The starting design is a 90-residue minibinder that lays two helices against a bacterial DUF4242 domain-containing protein. All the structures and outcomes here are computed views of that interface, and none is a laboratory measurement.

Target sequence: MPKYIIEREIPGAGSLSQQDLQAISQKSCSILNSMGPRIQWLESYVTDDKVYCVYIAPDEATIRAHAEQGDFPANCVSQVRSVIDPTTAE

Starting binder sequence: MSRRERRILRKIIRNLRRFAKLAKRAERKAKKRGRLSPDEEQFLFITQIFYKLYSREIRKYRRSDADVKEIRRLLRELRRSIRILKRYLN

Predicted starting complex, target first:
Amino acid sequence: MPKYIIEREIPGAGSLSQQDLQAISQKSCSILNSMGPRIQWLESYVTDDKVYCVYIAPDEATIRAHAEQGDFPANCVSQVRSVIDPTTAE
Amino acid sequence: MSRRERRILRKIIRNLRRFAKLAKRAERKAKKRGRLSPDEEQFLFITQIFYKLYSREIRKYRRSDADVKEIRRLLRELRRSIRILKRYLN
């Protein structure tokens, strides 16, 4: 299944406490459980005003349907074509 | 005010309008039922997090700014909804 990166613009996201992040993560897991196994949340990276979320899903439509059920829409959805790291240079 | 800062304020407005709309819907359902559903309890918890976050974030900007005034109006509306929803919490 393809991997997607979703950009969400959430002003002040970097100021959320660990407790706040836990509560938000619990809601995301609840939504994902209702959607079944066709979408898998891998991780999210929280920056000052933006959150980058990584999913495995069959298509962009599934990703956007998930985003619509959450409190924040996806601003940009990108399919991952390749992953590289230092071992790629070996 | 920079173009980037104006864009940030506009995104806060969009996010708060979504929260306010969802909060009003939750009020109507809770009033008919006499209590919050589990989903509405989770929504109330998340909404309080973002109410606090955006109340803090707008202090960076001039109170006279038109977008800041709109954000404050939306925060007042959301605070009223939070108070109402808390009445149905068990």
């Amino acid at each position: 299944m393809p991997k997607y990166i979703i950009e969400r613009e959430i002003p002040g996201a970097g100021s959320l406490s660990q407790q706040d992040l836990q509560a938000i993560s619990q809601k995301s897991c609840s939504i994902l459980n209702s959607m079944g196994p066709r979408i898998q949340w891998l991780e999210s990276y929280v920056t000052d005003d933006k959150v980058y979320c990584v999913y495995i899903a069959p298509d962009e439509a599934t990703i956007r349907a998930h985003a619509e059920q959450g409190d924040f829409p996806a601003n940009c959805v990108s399919q991952v074509r390749s992953v590289i790291d230092p071992t790629t240079a070996e | 005010m920079s173009r980037r800062e104006r864009r940030i304020l506009r995104k806060i407005i969009r996010n708060l309008r979504r929260f306010a709309k969802l909060a009003k819907r939750a009020e109507r359902k809770a009033k008919k039922r006499g209590r919050l559903s589990p989903d509405e309890e989770q929504f109330l918890f998340i909404t309080q997090i973002f109410y606090k976050l955006y109340s803090r974030e707008i202090r960076k900007y001039r109170r006279s700014d038109a977008d800041v005034k709109e954000i404050r109006r939306l925060l007042r509306e959301l605070r009223r909804s939070i108070r109402i929803l808390k009445r149905y919490l068990n």

The binder's first helix runs along a largely acidic surface. Its Arg4 and Lys11 form salt bridges with target Asp49 and Glu9, its Ile8 and Ile12 cover target Pro11, and its Asn15, Arg18 and Phe19 meet the target loop carrying Asp71 and Phe72. The second helix presents a mostly hydrophobic face. Its Gln42, Phe45, Ile46, Ile49 and Phe50 follow the target helix between Asp20 and Lys27, while its Leu53, Tyr54 and Glu57 rest on the target loop at Pro11 and Gly12. This is the first parent sequence, and a design takes over that role only if it is predicted to bind better.

The Phe19Leu variant comes out level with the parent sequence in predicted affinity. On the first helix, the phenylalanine lies against target Asp71 and Phe72, whereas leucine finds no lasting partner. Binder Leu53 picks up target Leu16, a contact that may offset the loss, or the ring may simply contribute little. Phe19 stays.

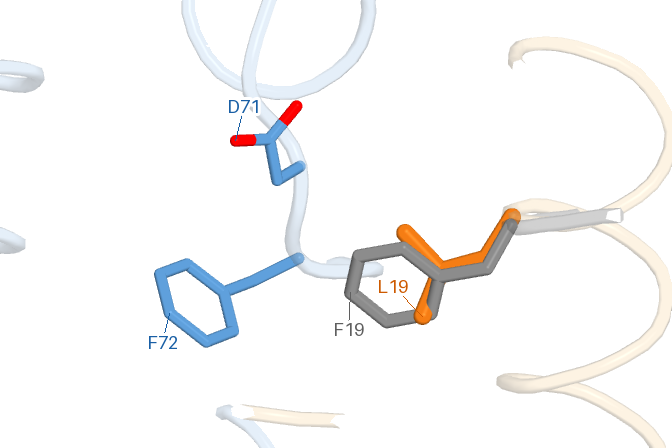
Phe19Leu beside target Asp71 and Phe72, with the old side chain in gray, the new one in orange and target residues in blue. Throughout, dashed lines are the polar contacts of just the one model drawn; the discussion ignores those that don't recur across predictions.

If Arg56Thr is engineered into the second helix, the target is expected to find the binder much the same partner. The arginine only grazes target Ser15, and threonine makes no steady contact, so this looks like a peripheral position. The replacement is not kept.

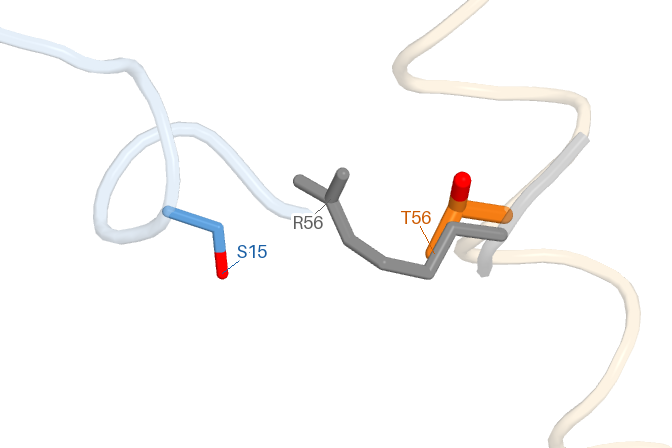
Arg56Thr, shown with target Ser15.

Gln42Arg/Ile46Met, applied to the second helix, yields a binder modelled as equivalent to the parent sequence. Arginine keeps the glutamine's contact with target Lys27 and extends to Ile31, while methionine holds target Ile24 but gives up Ala23. The two effects may cancel or may both be small, and neither replacement goes forward.

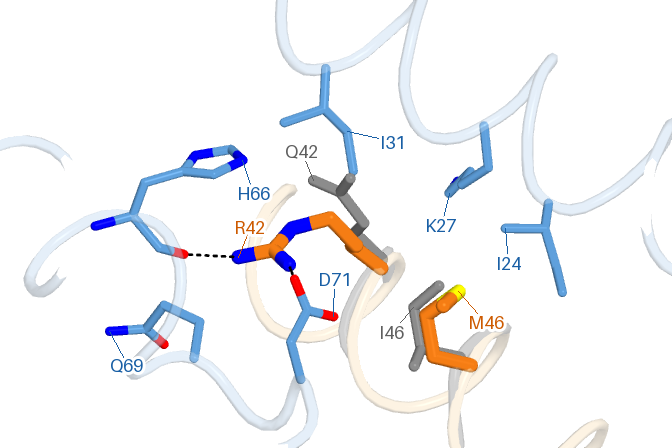
Gln42Arg/Ile46Met near target Ile24, Lys27 and Ile31, with the old binder superimposed on the new pose.

When you put Arg18Asn into the first helix, predicted affinity holds. The arginine leans on target Asp71 and hydrogen-bonds to the backbone of Glu68, Gly70 and Asp71, and the shorter asparagine retains only the backbone bond to Asp71. The wider network apparently matters less than its appearance suggests. The parent sequence keeps Arg18.

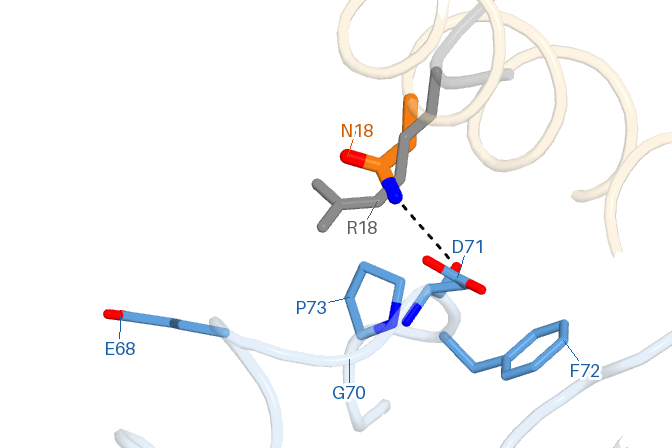
Arg18Asn alongside target Glu68, Gly70, Asp71, Phe72 and Pro73.

For Ile46Pro, the prediction is parity. The isoleucine sits on target Ala23 and Ile24, whereas proline meets target Phe72, which binder Asn15 and Phe19 now leave. Binder Phe43 also settles against target Asp71. Proline usually strains a helix, and the contacts do not clearly explain why it is tolerated here. Ile46 is retained.

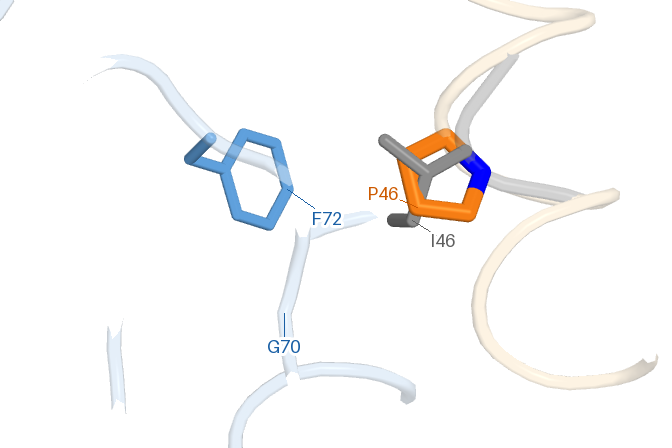
Ile46Pro with target Gly70 and Phe72, the old binder overlaid on the new pose.

With Arg18Lys/Phe50Met built in, one replacement on each helix, the target is predicted to have an equally good partner. Lysine loses the arginine's backbone hydrogen bonds and just brushes target Pro73. Methionine keeps the phenylalanine's contact with target Phe72 but loses Ile10 and Ile24. A new salt bridge from binder Lys52 to target Asp20 may help compensate, and the parent sequence stands.

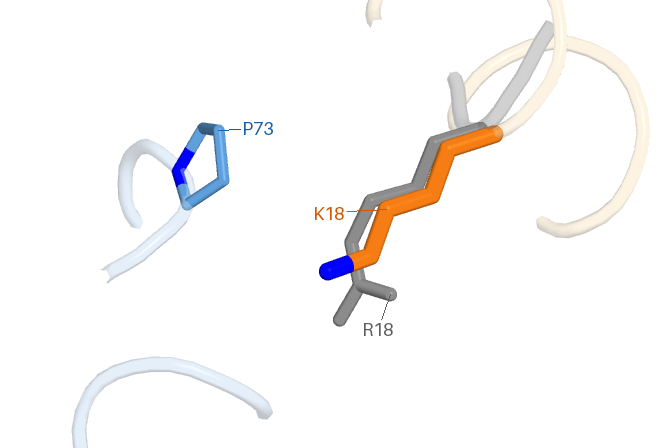
Arg18Lys near target Pro73, with the old binder laid onto the new pose.

Phe19Lys yields a binder predicted to be tighter. The ring lies against target Asp71 and Phe72, and the lysine stays against Asp71 while adding a salt bridge to it. Binder Arg18 now pairs with the same aspartate and binder Leu22 closes in on it, although binder Asn15 and Phe50 let go of target Phe72. Since leucine here made no difference, the benefit probably comes from bringing positive charge to the carboxylate, more than from removing the ring. This design becomes the parent sequence.

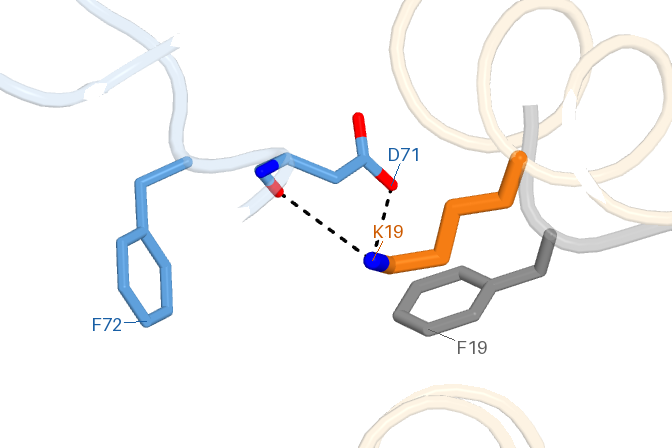
Phe19Lys beside target Asp71 and Phe72.

Put Phe43Asn into the second helix, and predicted affinity rises sharply. The phenylalanine hardly reaches target Lys27 and Asp71, whereas asparagine forms a hydrogen bond with Lys27. The likely explanation is that a bulky nonpolar group, poorly used between charged residues, gives way to a small amide whose oxygen can accept a bond from the lysine. Asn43 joins Lys19 in the parent sequence.

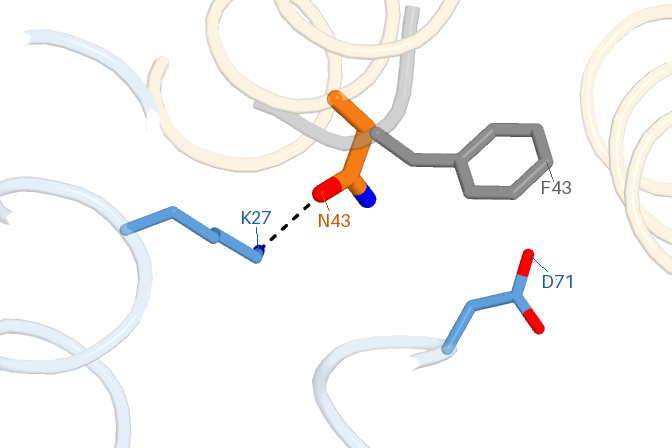
Phe43Asn with target Lys27 and Asp71.

The Lys11Leu/Ile49Glu variant shows a large loss of predicted affinity. On the first helix, leucine preserves the lysine's packing against target Glu9 and Pro11 but cannot keep its salt bridge to Glu9, which binder Arg7 takes up. On the second, glutamate replaces an isoleucine lying on target Asp20, bringing two negative charges together. That repulsion is a plausible cause, as is the loss of a polar partner for target Glu9, but this design cannot separate them. Both replacements are dropped.

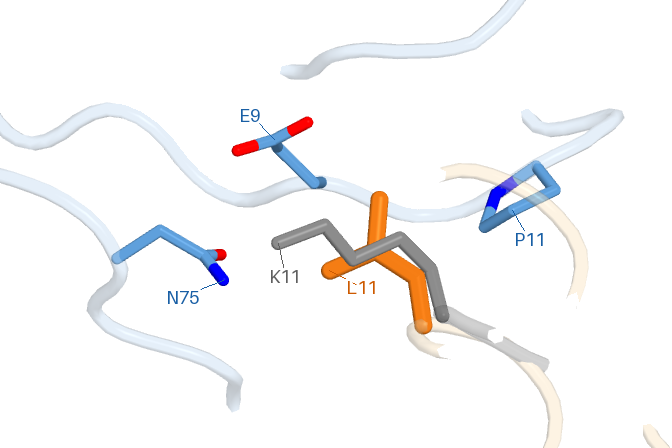
Lys11Leu among target Glu9, Pro11 and Asn75.

If Leu53Gly is engineered into the second helix, the target is expected to find a far looser partner. The leucine fits against target Gly12 and Leu16. With glycine the binder cannot be placed reliably on the target, so there are no new contacts to interpret. Glycine removes the hydrophobic side chain and also favors helices poorly, and either could contribute. Leu53 stays.

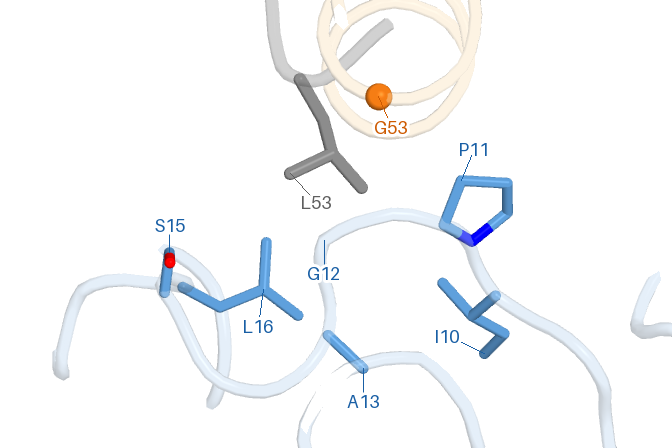
Leu53Gly beside the target stretch that includes Pro11, Gly12, Ser15 and Leu16.

Lys11Thr/Arg56Ala, applied to the parent sequence, gives tighter modelled binding. Threonine maintains the packing on target Glu9 and Pro11 and exchanges the lysine's salt bridge for a hydrogen bond to Glu9, while binder Arg7 gains a salt bridge to that glutamate. Alanine gives up only the arginine's glancing contact with target Ser15. The arrangement around target Glu9 is an attractive explanation, but alanine could also steady the second helix, and neither replacement is tested alone. Both are carried forward.

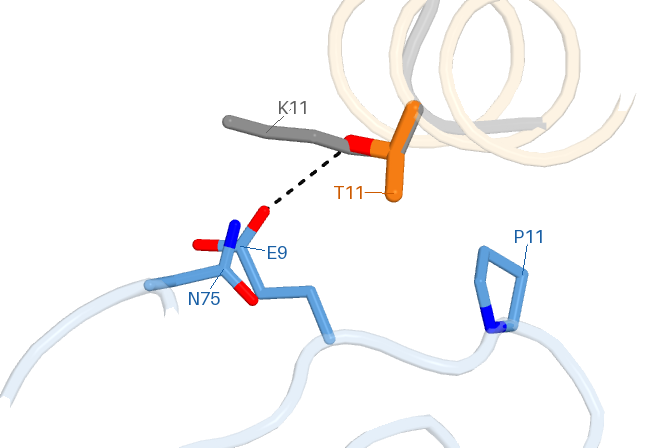
Lys11Thr among target Glu9, Pro11 and Asn75.

When Asn43Phe restores the original ring, predicted affinity falls. The hydrogen bond to target Lys27 disappears and the phenylalanine makes no stable contact of its own, although binder Lys19 gains packing against target Asp71. The preference for asparagine thus appears in both directions and in two backgrounds, which supports the case for a polar partner here. The parent sequence keeps Asn43.

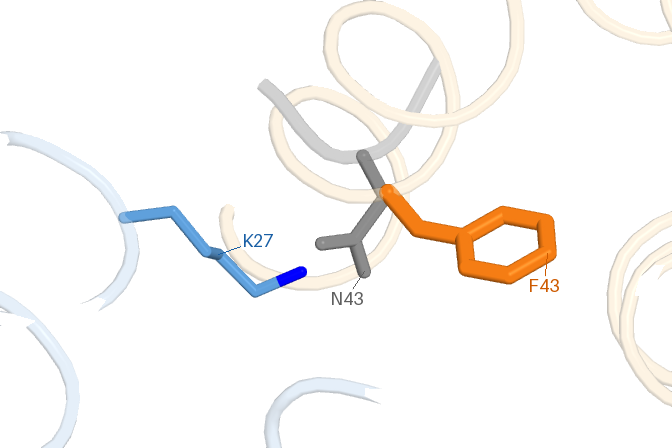
Asn43Phe, shown with target Lys27.

For Gln42Trp, the result is a loss of predicted affinity. The glutamine rests on target Lys27, and tryptophan covers both Gln26 and Lys27. Elsewhere, however, binder Ile46 leaves target Ala23 and binder Arg7 loses its salt bridge to target Glu9. A flexible arginine was tolerated here in an earlier paired design, so the rigid bulk of the indole may be shifting how the binder sits. The replacement is set aside.

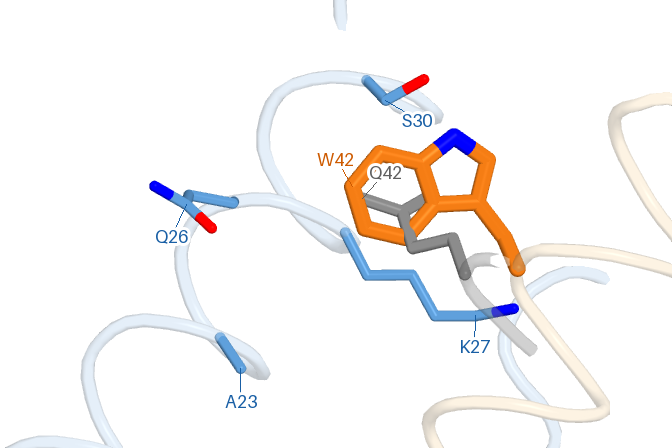
Gln42Trp near target Ala23, Gln26, Lys27 and Ser30.

With Phe45Leu in the second helix, the target should, by the prediction, see an essentially unchanged partner. Both side chains lie on target Ala23. An alanine offers only a small nonpolar patch, and leucine seems to cover it as well as a ring does. Phe45 remains.

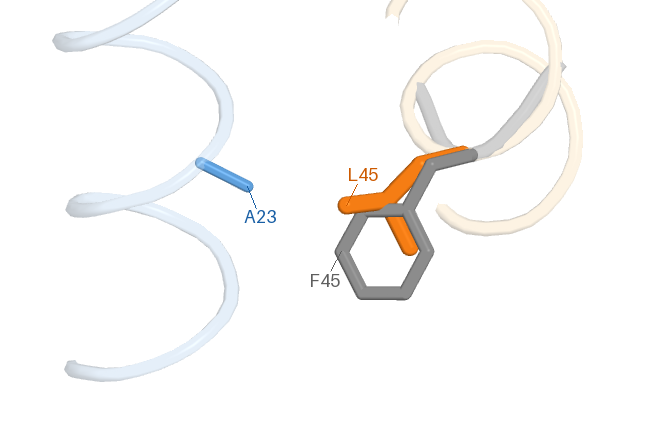
Phe45Leu beside target Ala23.

Arg18Trp/Asp39Tyr yields a binder predicted to be looser. Tryptophan trades the arginine's salt bridge with target Asp71 for a hydrogen bond. On the second helix, the aspartate only skims target Ser30, whereas tyrosine bonds to the backbone of target Gln69. Losing the charge pair may matter, since the tolerated Arg18Asn was tested before that bridge had formed, but either large ring could also be responsible. Neither replacement is kept.

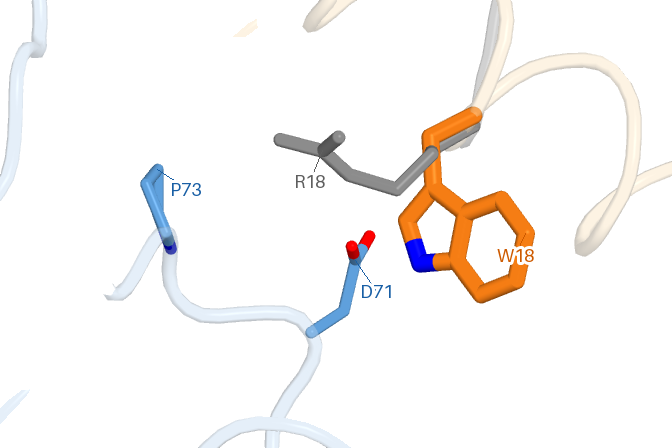
Arg18Trp with target Asp71 and Pro73.

When you put Leu53Tyr into the binder, computed affinity drops. Tyrosine keeps the leucine's contact with target Leu16, adds Ser15 and Asp20, and hydrogen-bonds to Asp20 and the Ser17 backbone. Yet it leaves target Gly12, and binder Glu57 comes away from target Pro11. Taken with the glycine result, this suggests that a close fit against the loop is worth more than extra contacts nearby. Leucine is retained.

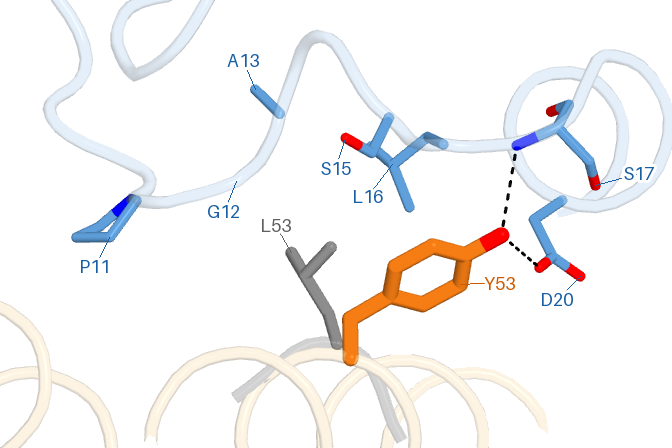
Leu53Tyr among target Pro11, Gly12, Ser15, Leu16, Ser17 and Asp20.

The Arg7Gly variant is on a par with the parent sequence in predicted affinity. On the first helix, the arginine's salt bridge to target Glu9 is lost, and glycine offers no steady contact in its place. Binder Thr11 and Arg14 also engage that glutamate in the parent sequence, which may make the bridge dispensable. Arg7 stays.

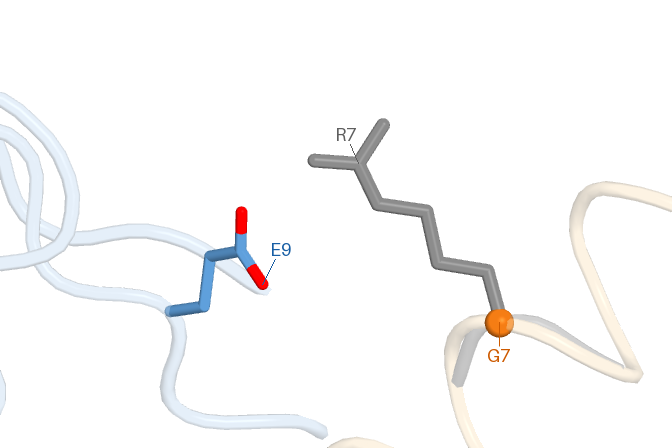
Arg7Gly, shown with target Glu9.

The best design overall therefore carries Lys11Thr/Phe19Lys/Phe43Asn/Arg56Ala. It is predicted to bind far better than the starting design, and its interface is modelled with confidence.

Final binder sequence: MSRRERRILRTIIRNLRRKAKLAKRAERKAKKRGRLSPDEEQNLFITQIFYKLYSAEIRKYRRSDADVKEIRRLLRELRRSIRILKRYLN

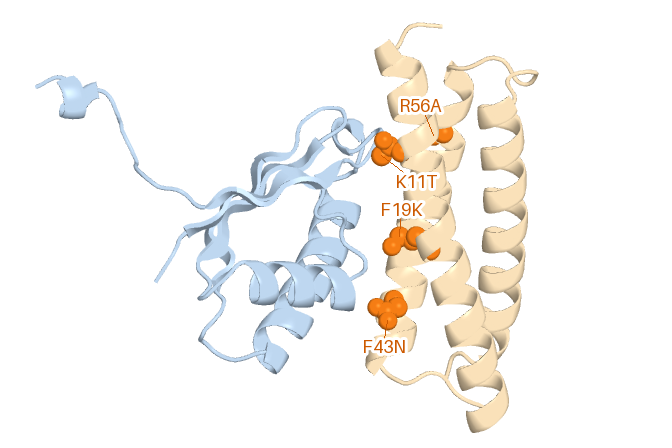
The whole final complex, with the target in pale blue, the binder in pale orange and the side chains that differ from the start as orange spheres.

What the predictions favor against this target is a well-fitted hydrophobic surface bordered by polar side chains matched to the target's charges. The clearest preferences are a positive charge at binder position 19 for target Asp71, a small hydrogen-bonding residue such as asparagine at 43 for target Lys27, and leucine at 53 against target Gly12 and Leu16. Threonine at binder position 11, facing target Glu9 and Pro11, is favored at least in combination with alanine at 56.

Around these, binder Ile8, Ile12 and Tyr54 cover target Pro11, and binder Phe45, Ile46, Ile49 and Phe50 line the target helix. Basic binder residues answer the target's acids, with Arg4 on Asp49, Arg14 on Glu9, Arg18 on Asp71 and Lys52 on Asp20. Binder positions 7, 45, 46 and 56 accept some variation. The predictions argue against glycine or tyrosine at 53, phenylalanine at 43 and tryptophan at 42. On the less certain evidence of paired replacements, they also discourage large aromatics at 18 and 39, and a nonpolar residue at 11 combined with an acid at 49, where it faces target Asp20.